# Shaping a nanobody against the PAC1 receptor

The target is the human pituitary adenylate cyclase-activating polypeptide type I receptor (PAC1), and the binder is a 117-residue nanobody. Every structure and outcome here is computed rather than measured.

Target sequence: MGSMAHSDGIFKKEQAMCLEKIQRANELMGFNDSSPGCPGMWDNITCWKPAHVGEMVLVSCPELFRIFNPDQDMGVVSRNCTEDGWSEPFPHYFDACGFDEYESET

Starting nanobody: QVQLQESGGGLVEAGGSLRLSCLGSGLTSSFSIMGWFRQAPGKEREFVASINRGSGRTNYADSVKGRFTISRDNAKNTVYLQMSSLKPEDTAVYYCAGLLYFFLLVWGQGTQVTVSS

Structure prediction before any mutation:
Amino acid sequence: MGSMAHSDGIFKKEQAMCLEKIQRANELMGFNDSSPGCPGMWDNITCWKPAHVGEMVLVSCPELFRIFNPDQDMGVVSRNCTEDGWSEPFPHYFDACGFDEYESET
Amino acid sequence: QVQLQESGGGLVEAGGSLRLSCLGSGLTSSFSIMGWFRQAPGKEREFVASINRGSGRTNYADSVKGRFTISRDNAKNTVYLQMSSLKPEDTAVYYCAGLLYFFLLVWGQGTQVTVSS
């Protein structure tokens, strides 16, 4: 009976919740040629809500980053919605959230 | 499958030392940060120490600064906690944890450390 629970990793739960939120939010935004925007996005860390071109969205560092650095101040990461889509995160997650400084693979 | 295995726990007298080890298996080199946590009976789990994979930056809880040292051997995929000047208040189950990439938290099974006066 209790053996049905499994590798429901925090990642998969967060991803599923995000994808559902994004689907609902994108429907409400109604992006088109006259009102362009950036659709919501999951970047493997943060659930970014949809935005119109010209908006900046801010989020706090995820709880998982802070578990290993509880005394560190709360970090904030932003992205701009541009005509070409979402900008890169600023600052990068490792600078904002106190994680590793090594380069991510591309 | 990714796993963490702690070892080195046991009974030690106050003022003594222990070295805990945590071996990662089932992956090639992927924990971005690893650390140690502990939980005493009737208390919440608390952070003890952490070490970043790339930079090697360490963090310590105030209660253990100067007494505990975390270190890492990336070639062996192992992290260590050298505990010195142990106090009865350090008695707890010690858990190794690692953050795989940036989003998957993996825990070990825990190892008991008991410090007698």

Numbering runs sequentially along each chain, not by an antibody scheme.

The starting design surrounds target F68 with binder I33, F37, F47, S50, A97, L99 and L105. In CDR3, F102 lies against target I45, F65 and F99, and F103 against target F11. In CDR2, S50, S55 and N59 hydrogen-bond to target F68, D100 and N69, respectively. Binder D62 sits near the like charge of target D71.

Each variant is made from the best design so far, the incumbent, and compared with it. All mutations are in the binder.

## Around target I10, F11 and F68

Problem: Is I33G+F103Q a help, a hindrance or neither for predicted binding?

Solution: A hindrance, so the starting design stays. I33 in CDR1 rests on target F68, and F103 on target F11. Glycine removes one hydrophobic side chain and glutamine makes the other polar. The variant has no reliable pose, and the blame cannot be divided between the mutations.

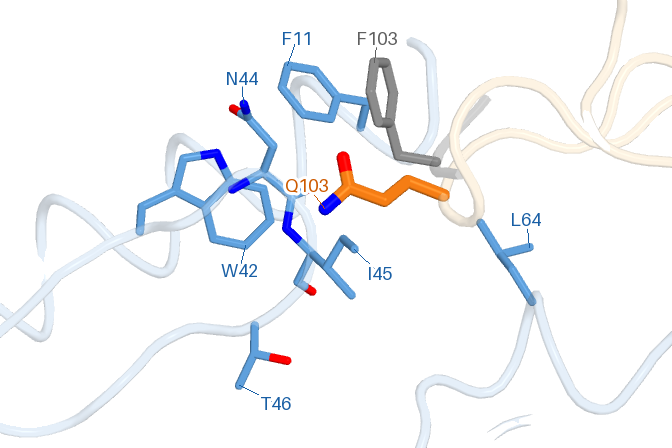
F103Q, overlaid on the earlier pose near target F11, W42 and I45, with the old side chain gray, the new one orange and target residues blue. Throughout, dashed lines are the polar contacts of just the one model drawn; some don't hold up in repeat predictions, and the text doesn't count them.

Problem: Indicate whether L104G raises, lowers or preserves predicted binding.

Solution: It lowers it, and the incumbent stands. L104 in CDR3 only grazes target I10, yet the glycine variant cannot be placed with confidence. So light a contact explains little; glycine may make the loop too flexible.

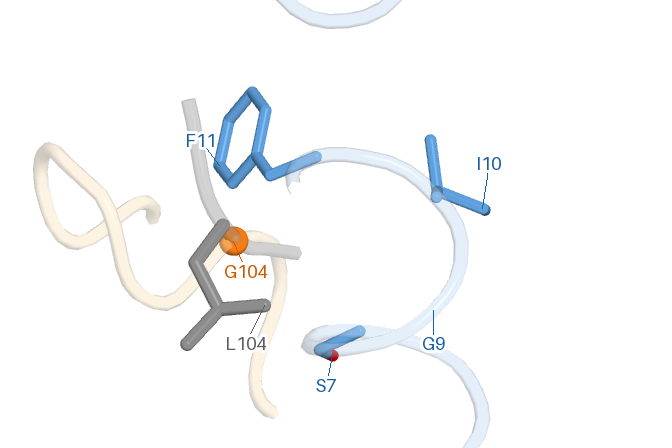
L104G beside target S7, I10 and F11.

Problem: What happens to modelled binding if we go with A97L?

Solution: It gets weaker, and alanine stays. A97, at the base of CDR3, lies against target F68. Leucine is also hydrophobic but is bulkier, and it yields no dependable pose, perhaps because it crowds the space that ring needs.

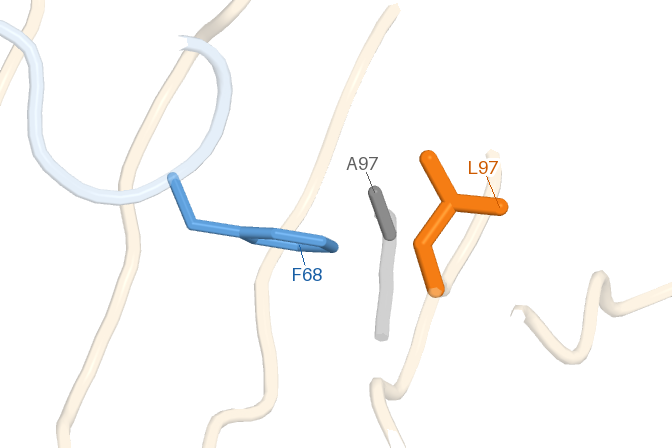
A97L next to target F68.

## The CDR loops and the edges of the site

Problem: What is the computed verdict on L27K?

Solution: A help, and this variant becomes the incumbent. L27 in CDR1 has no lasting contact with the target, whereas K27 forms a salt bridge with target D8. Binder F102 also gains contact with target P62. The likely benefit is that an idle side chain now complements a nearby negative charge.

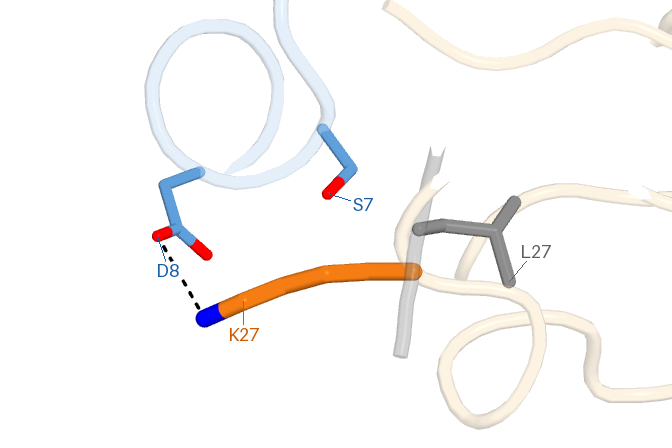
L27K near target S7 and D8, with the old binder overlaid on the new pose.

Problem: Does N59T+F102T raise, lower or preserve predicted binding?

Solution: It lowers it sharply, and neither mutation is kept. N59 hydrogen-bonds to target N69, while F102 sits against target I45, P62 and F99. Threonine could miss the first contact or be too polar for the second. With both changed and no trustworthy pose, the cause stays open.

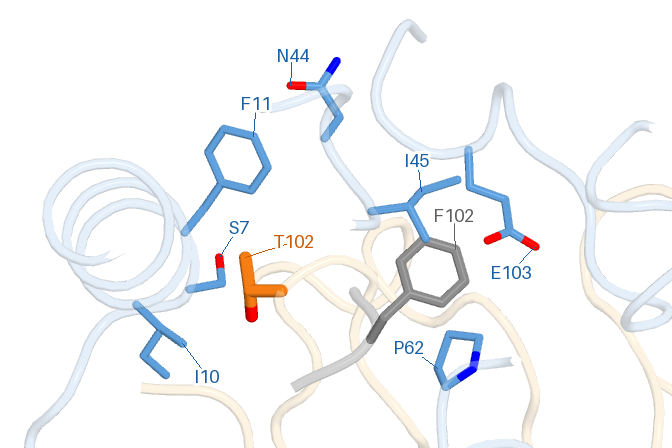
F102T, overlaid on the earlier pose near target N44, I45 and P62.

Problem: What happens to expected binding with L104F?

Solution: It is roughly unchanged, so leucine stays. In the incumbent, L104 touches target I10, and phenylalanine reaches target A5 as well. Taken with the glycine result, this suggests that a substantial side chain is useful here but extra bulk adds little.

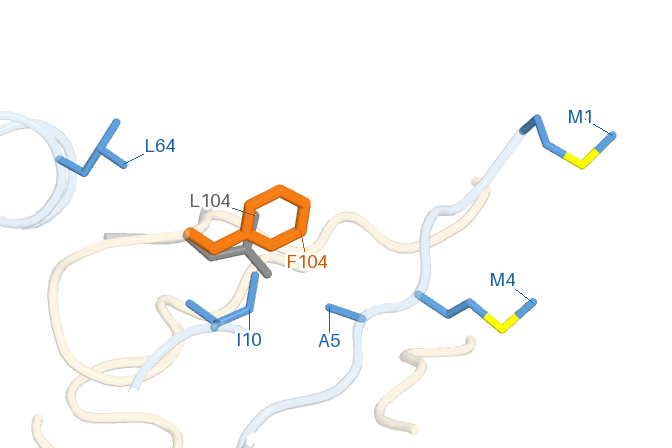
L104F near target A5, I10 and L64.

Problem: Is S32I predicted to help, hinder or do neither?

Solution: It hinders greatly, and the incumbent holds. S32 in CDR1 brushes target F65 and E103. Isoleucine could suit the aromatic neighbor, but in this sequence it gives no credible pose. The old contacts do not explain the loss.

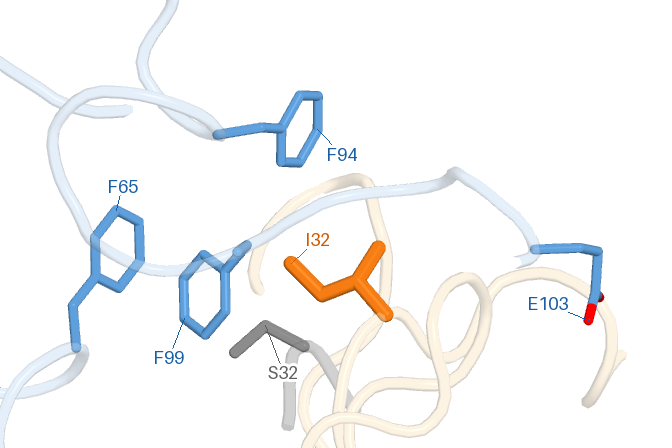
S32I among target F65, F94, F99 and E103.

## The F68 pocket and the loops around it

Problem: Indicate whether G35R raises, lowers or preserves modelled binding.

Solution: It lowers it steeply, so glycine remains. G35, at the end of CDR1, is in faint contact with target F68, and with arginine the complex becomes uncertain. Glycine probably leaves room for the target's ring, which a long, charged side chain would take away.

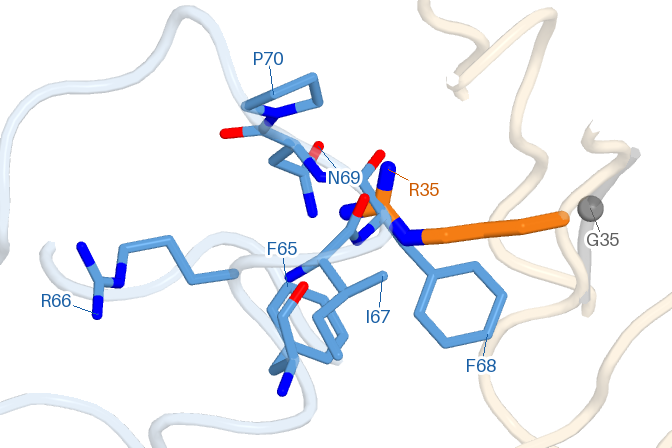
G35R, overlaid on the earlier pose near target I67, F68 and N69.

Problem: And if we go with G35S+L99K, what happens to predicted binding?

Solution: It gets much weaker, and the pair is dropped. Serine adds a small polar group beside target F68. Lysine puts a charge where L99 in CDR3 meets target L64, F65 and F68. Either could disturb this hydrophobic cluster, and no firm pose emerges to tell them apart.

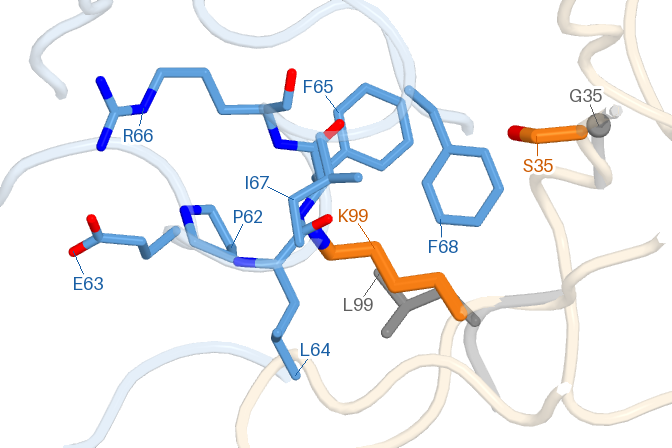
L99K and G35S, overlaid on the earlier pose near target L64, F65 and F68.

Problem: What is the predicted verdict on Y101E?

Solution: A major hindrance, so tyrosine stays. Y101 in CDR3 lies on target S7 and F11, while the glutamate variant finds no convincing placement. Glutamate gives up the aromatic surface and may also be repelled by nearby target D8.

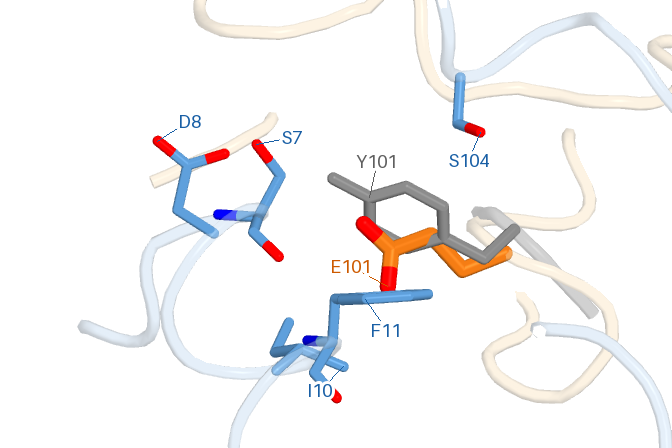
Y101E, overlaid on the earlier pose near target S7, D8 and F11.

Problem: Does F31N raise, lower or preserve computed binding?

Solution: It lowers it a great deal, leaving the incumbent in place. F31 only skims target E103, yet asparagine leaves the pose unresolved. That contact hardly accounts for the result; the ring may instead support the shape of CDR1.

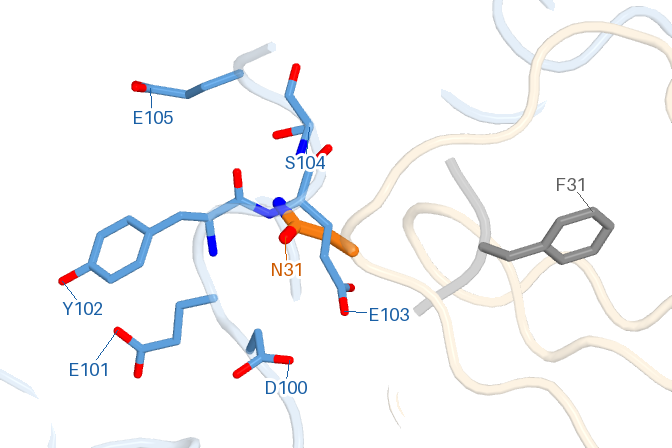
F31N, overlaid on the earlier pose near target Y102, E103 and E105.

Problem: What happens to modelled binding with I33V?

Solution: It gets far weaker, and isoleucine is retained. In the incumbent, I33 touches both target F65 and F68. Valine is just one carbon smaller but gives no reliable pose. The full reach of isoleucine seems to matter, which also fits the earlier variant containing I33G.

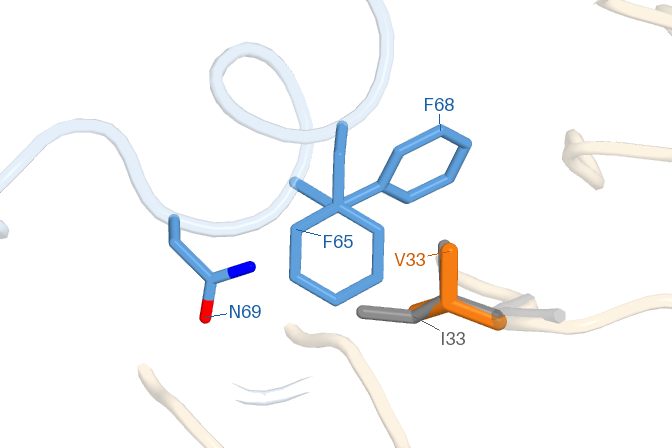
I33V, overlaid on the earlier pose near target F65 and F68.

## CDR3 and the neighboring hydrophobic surface

Problem: Is S32I+L105I a help, a hindrance or neither for predicted binding?

Solution: A help, and both mutations enter the incumbent. Where S32 brushes target F65 and E103, I32 packs against F65. In CDR3, I105 keeps leucine's contacts with target I67 and F68 and also reaches target L64. Binder Y101 gains target Y102.

Since S32I alone fares badly on the same background, L105I makes the difference when I32 is present, perhaps by letting the loops settle differently. L105I is not tested alone.

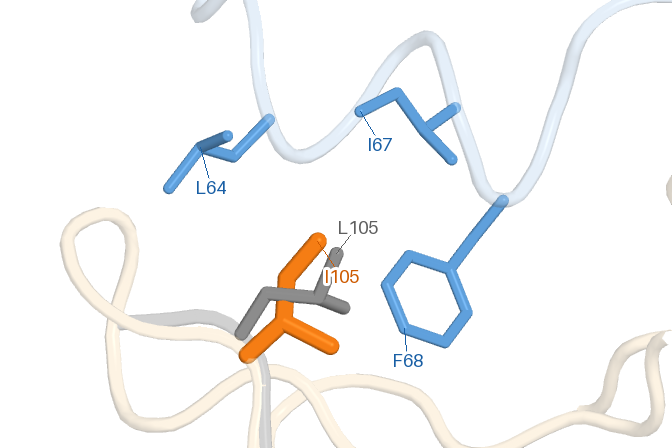
L105I against target L64, I67 and F68.

Problem: Indicate whether F102V raises, lowers or preserves predicted binding.

Solution: It raises it, and V102 is carried forward. Valine keeps phenylalanine's contacts with target P62 and F99 but loses target I45. Meanwhile, binder I32 gains target F99 and Y102, and binder S55 gains target F94. The smaller side chain may let its neighbors approach more closely. Threonine is similar in size, so its earlier poor showing could reflect polarity, the accompanying N59T or the different background.

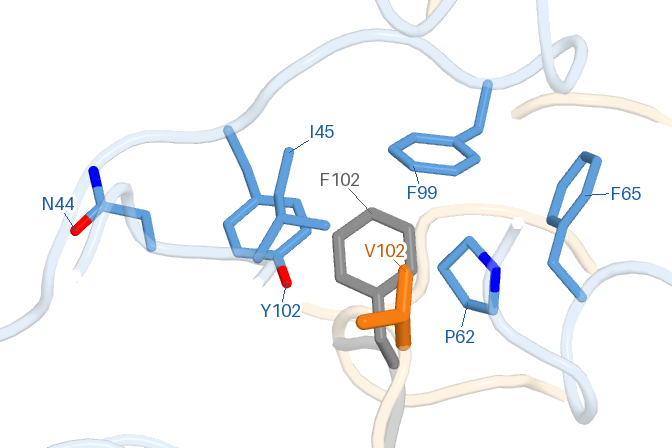
F102V near target I45, P62 and F99.

Problem: What happens to expected binding if this incumbent takes L104F?

Solution: Again it is about the same, and leucine stays. L104 now lightly touches target A5, I10 and L64. Phenylalanine sits more firmly on A5 and I10, but binder S55 loses target F94. The gain and loss may offset each other.

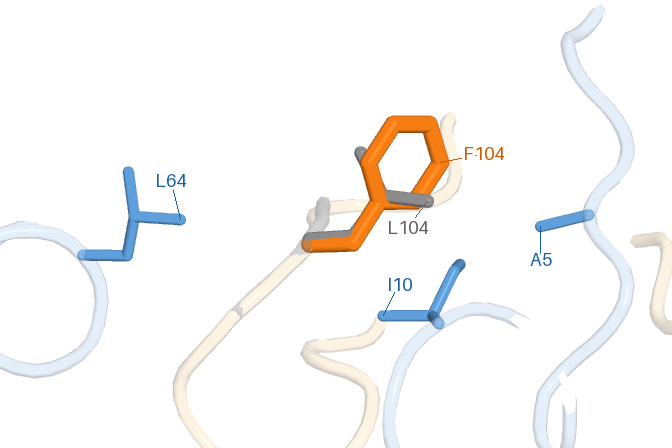
L104F beside target A5, I10 and L64.

Problem: What is the computed verdict on F103R?

Solution: A severe hindrance, so phenylalanine stays. F103 nestles among target I10, F11, E14 and W42. Arginine still touches E14, forms a salt bridge with it and hydrogen-bonds to the backbone of target I45, while binder K27 gains packing against target D8. However, the contacts with I10, F11 and W42 disappear. The new polar bonds apparently cannot replace that hydrophobic packing, a reading consistent with the variant containing F103Q.

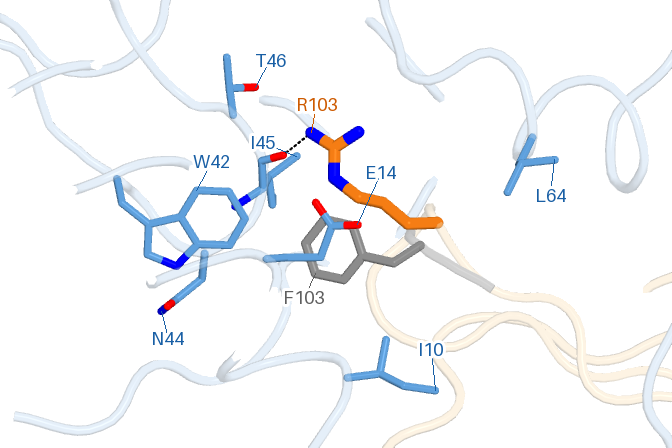
F103R near target I10, E14, W42 and I45.

## What this target wants from a binder

The best design overall carries L27K+S32I+F102V+L105I. It has a confidently modelled interface and is predicted to bind far better than the start.

Final nanobody: QVQLQESGGGLVEAGGSLRLSCLGSGKTSSFIIMGWFRQAPGKEREFVASINRGSGRTNYADSVKGRFTISRDNAKNTVYLQMSSLKPEDTAVYYCAGLLYVFLIVWGQGTQVTVSS

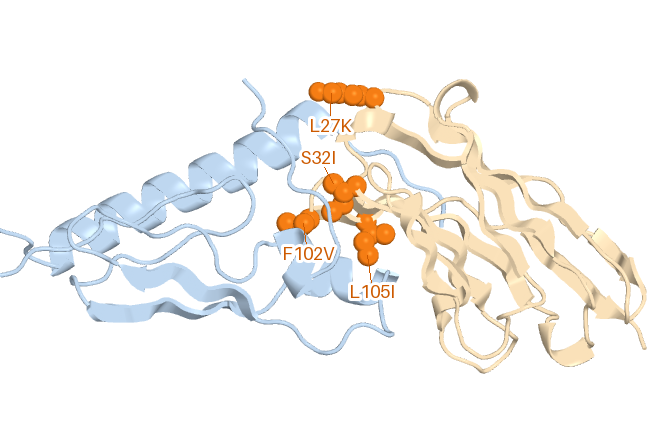
The whole final complex, with the target pale blue, the binder pale orange and side chains that differ from the start as orange spheres.

The predictions favor a close hydrophobic fit around target L64, F65, I67 and F68. Binder I33, F37, F47, L99 and I105 supply it, while G35 and A97 appear to need to stay small. Target I10 and F11 suit the aromatic binder residues Y101 and F103, and leucine or phenylalanine serves at binder position 104. Compact, nonpolar V102 suits target P62 and F99. Binder I32 covers target F65, F99 and Y102, but is favored only in the company of I105.

At the rim, the predictions favor a positive charge at binder position 27, where lysine pairs with target D8 and, in the final model, E105. CDR2 adds hydrogen bonds to target F68, N69, G98 and D100, though their individual worth is not isolated.

The computed outcomes argue against crowding target F68, shortening binder I33 or trading the rings at binder positions 101 and 103 for charges, even when a salt bridge results. They also caution against stripping back binder F31 or L104 merely because their contacts look slight.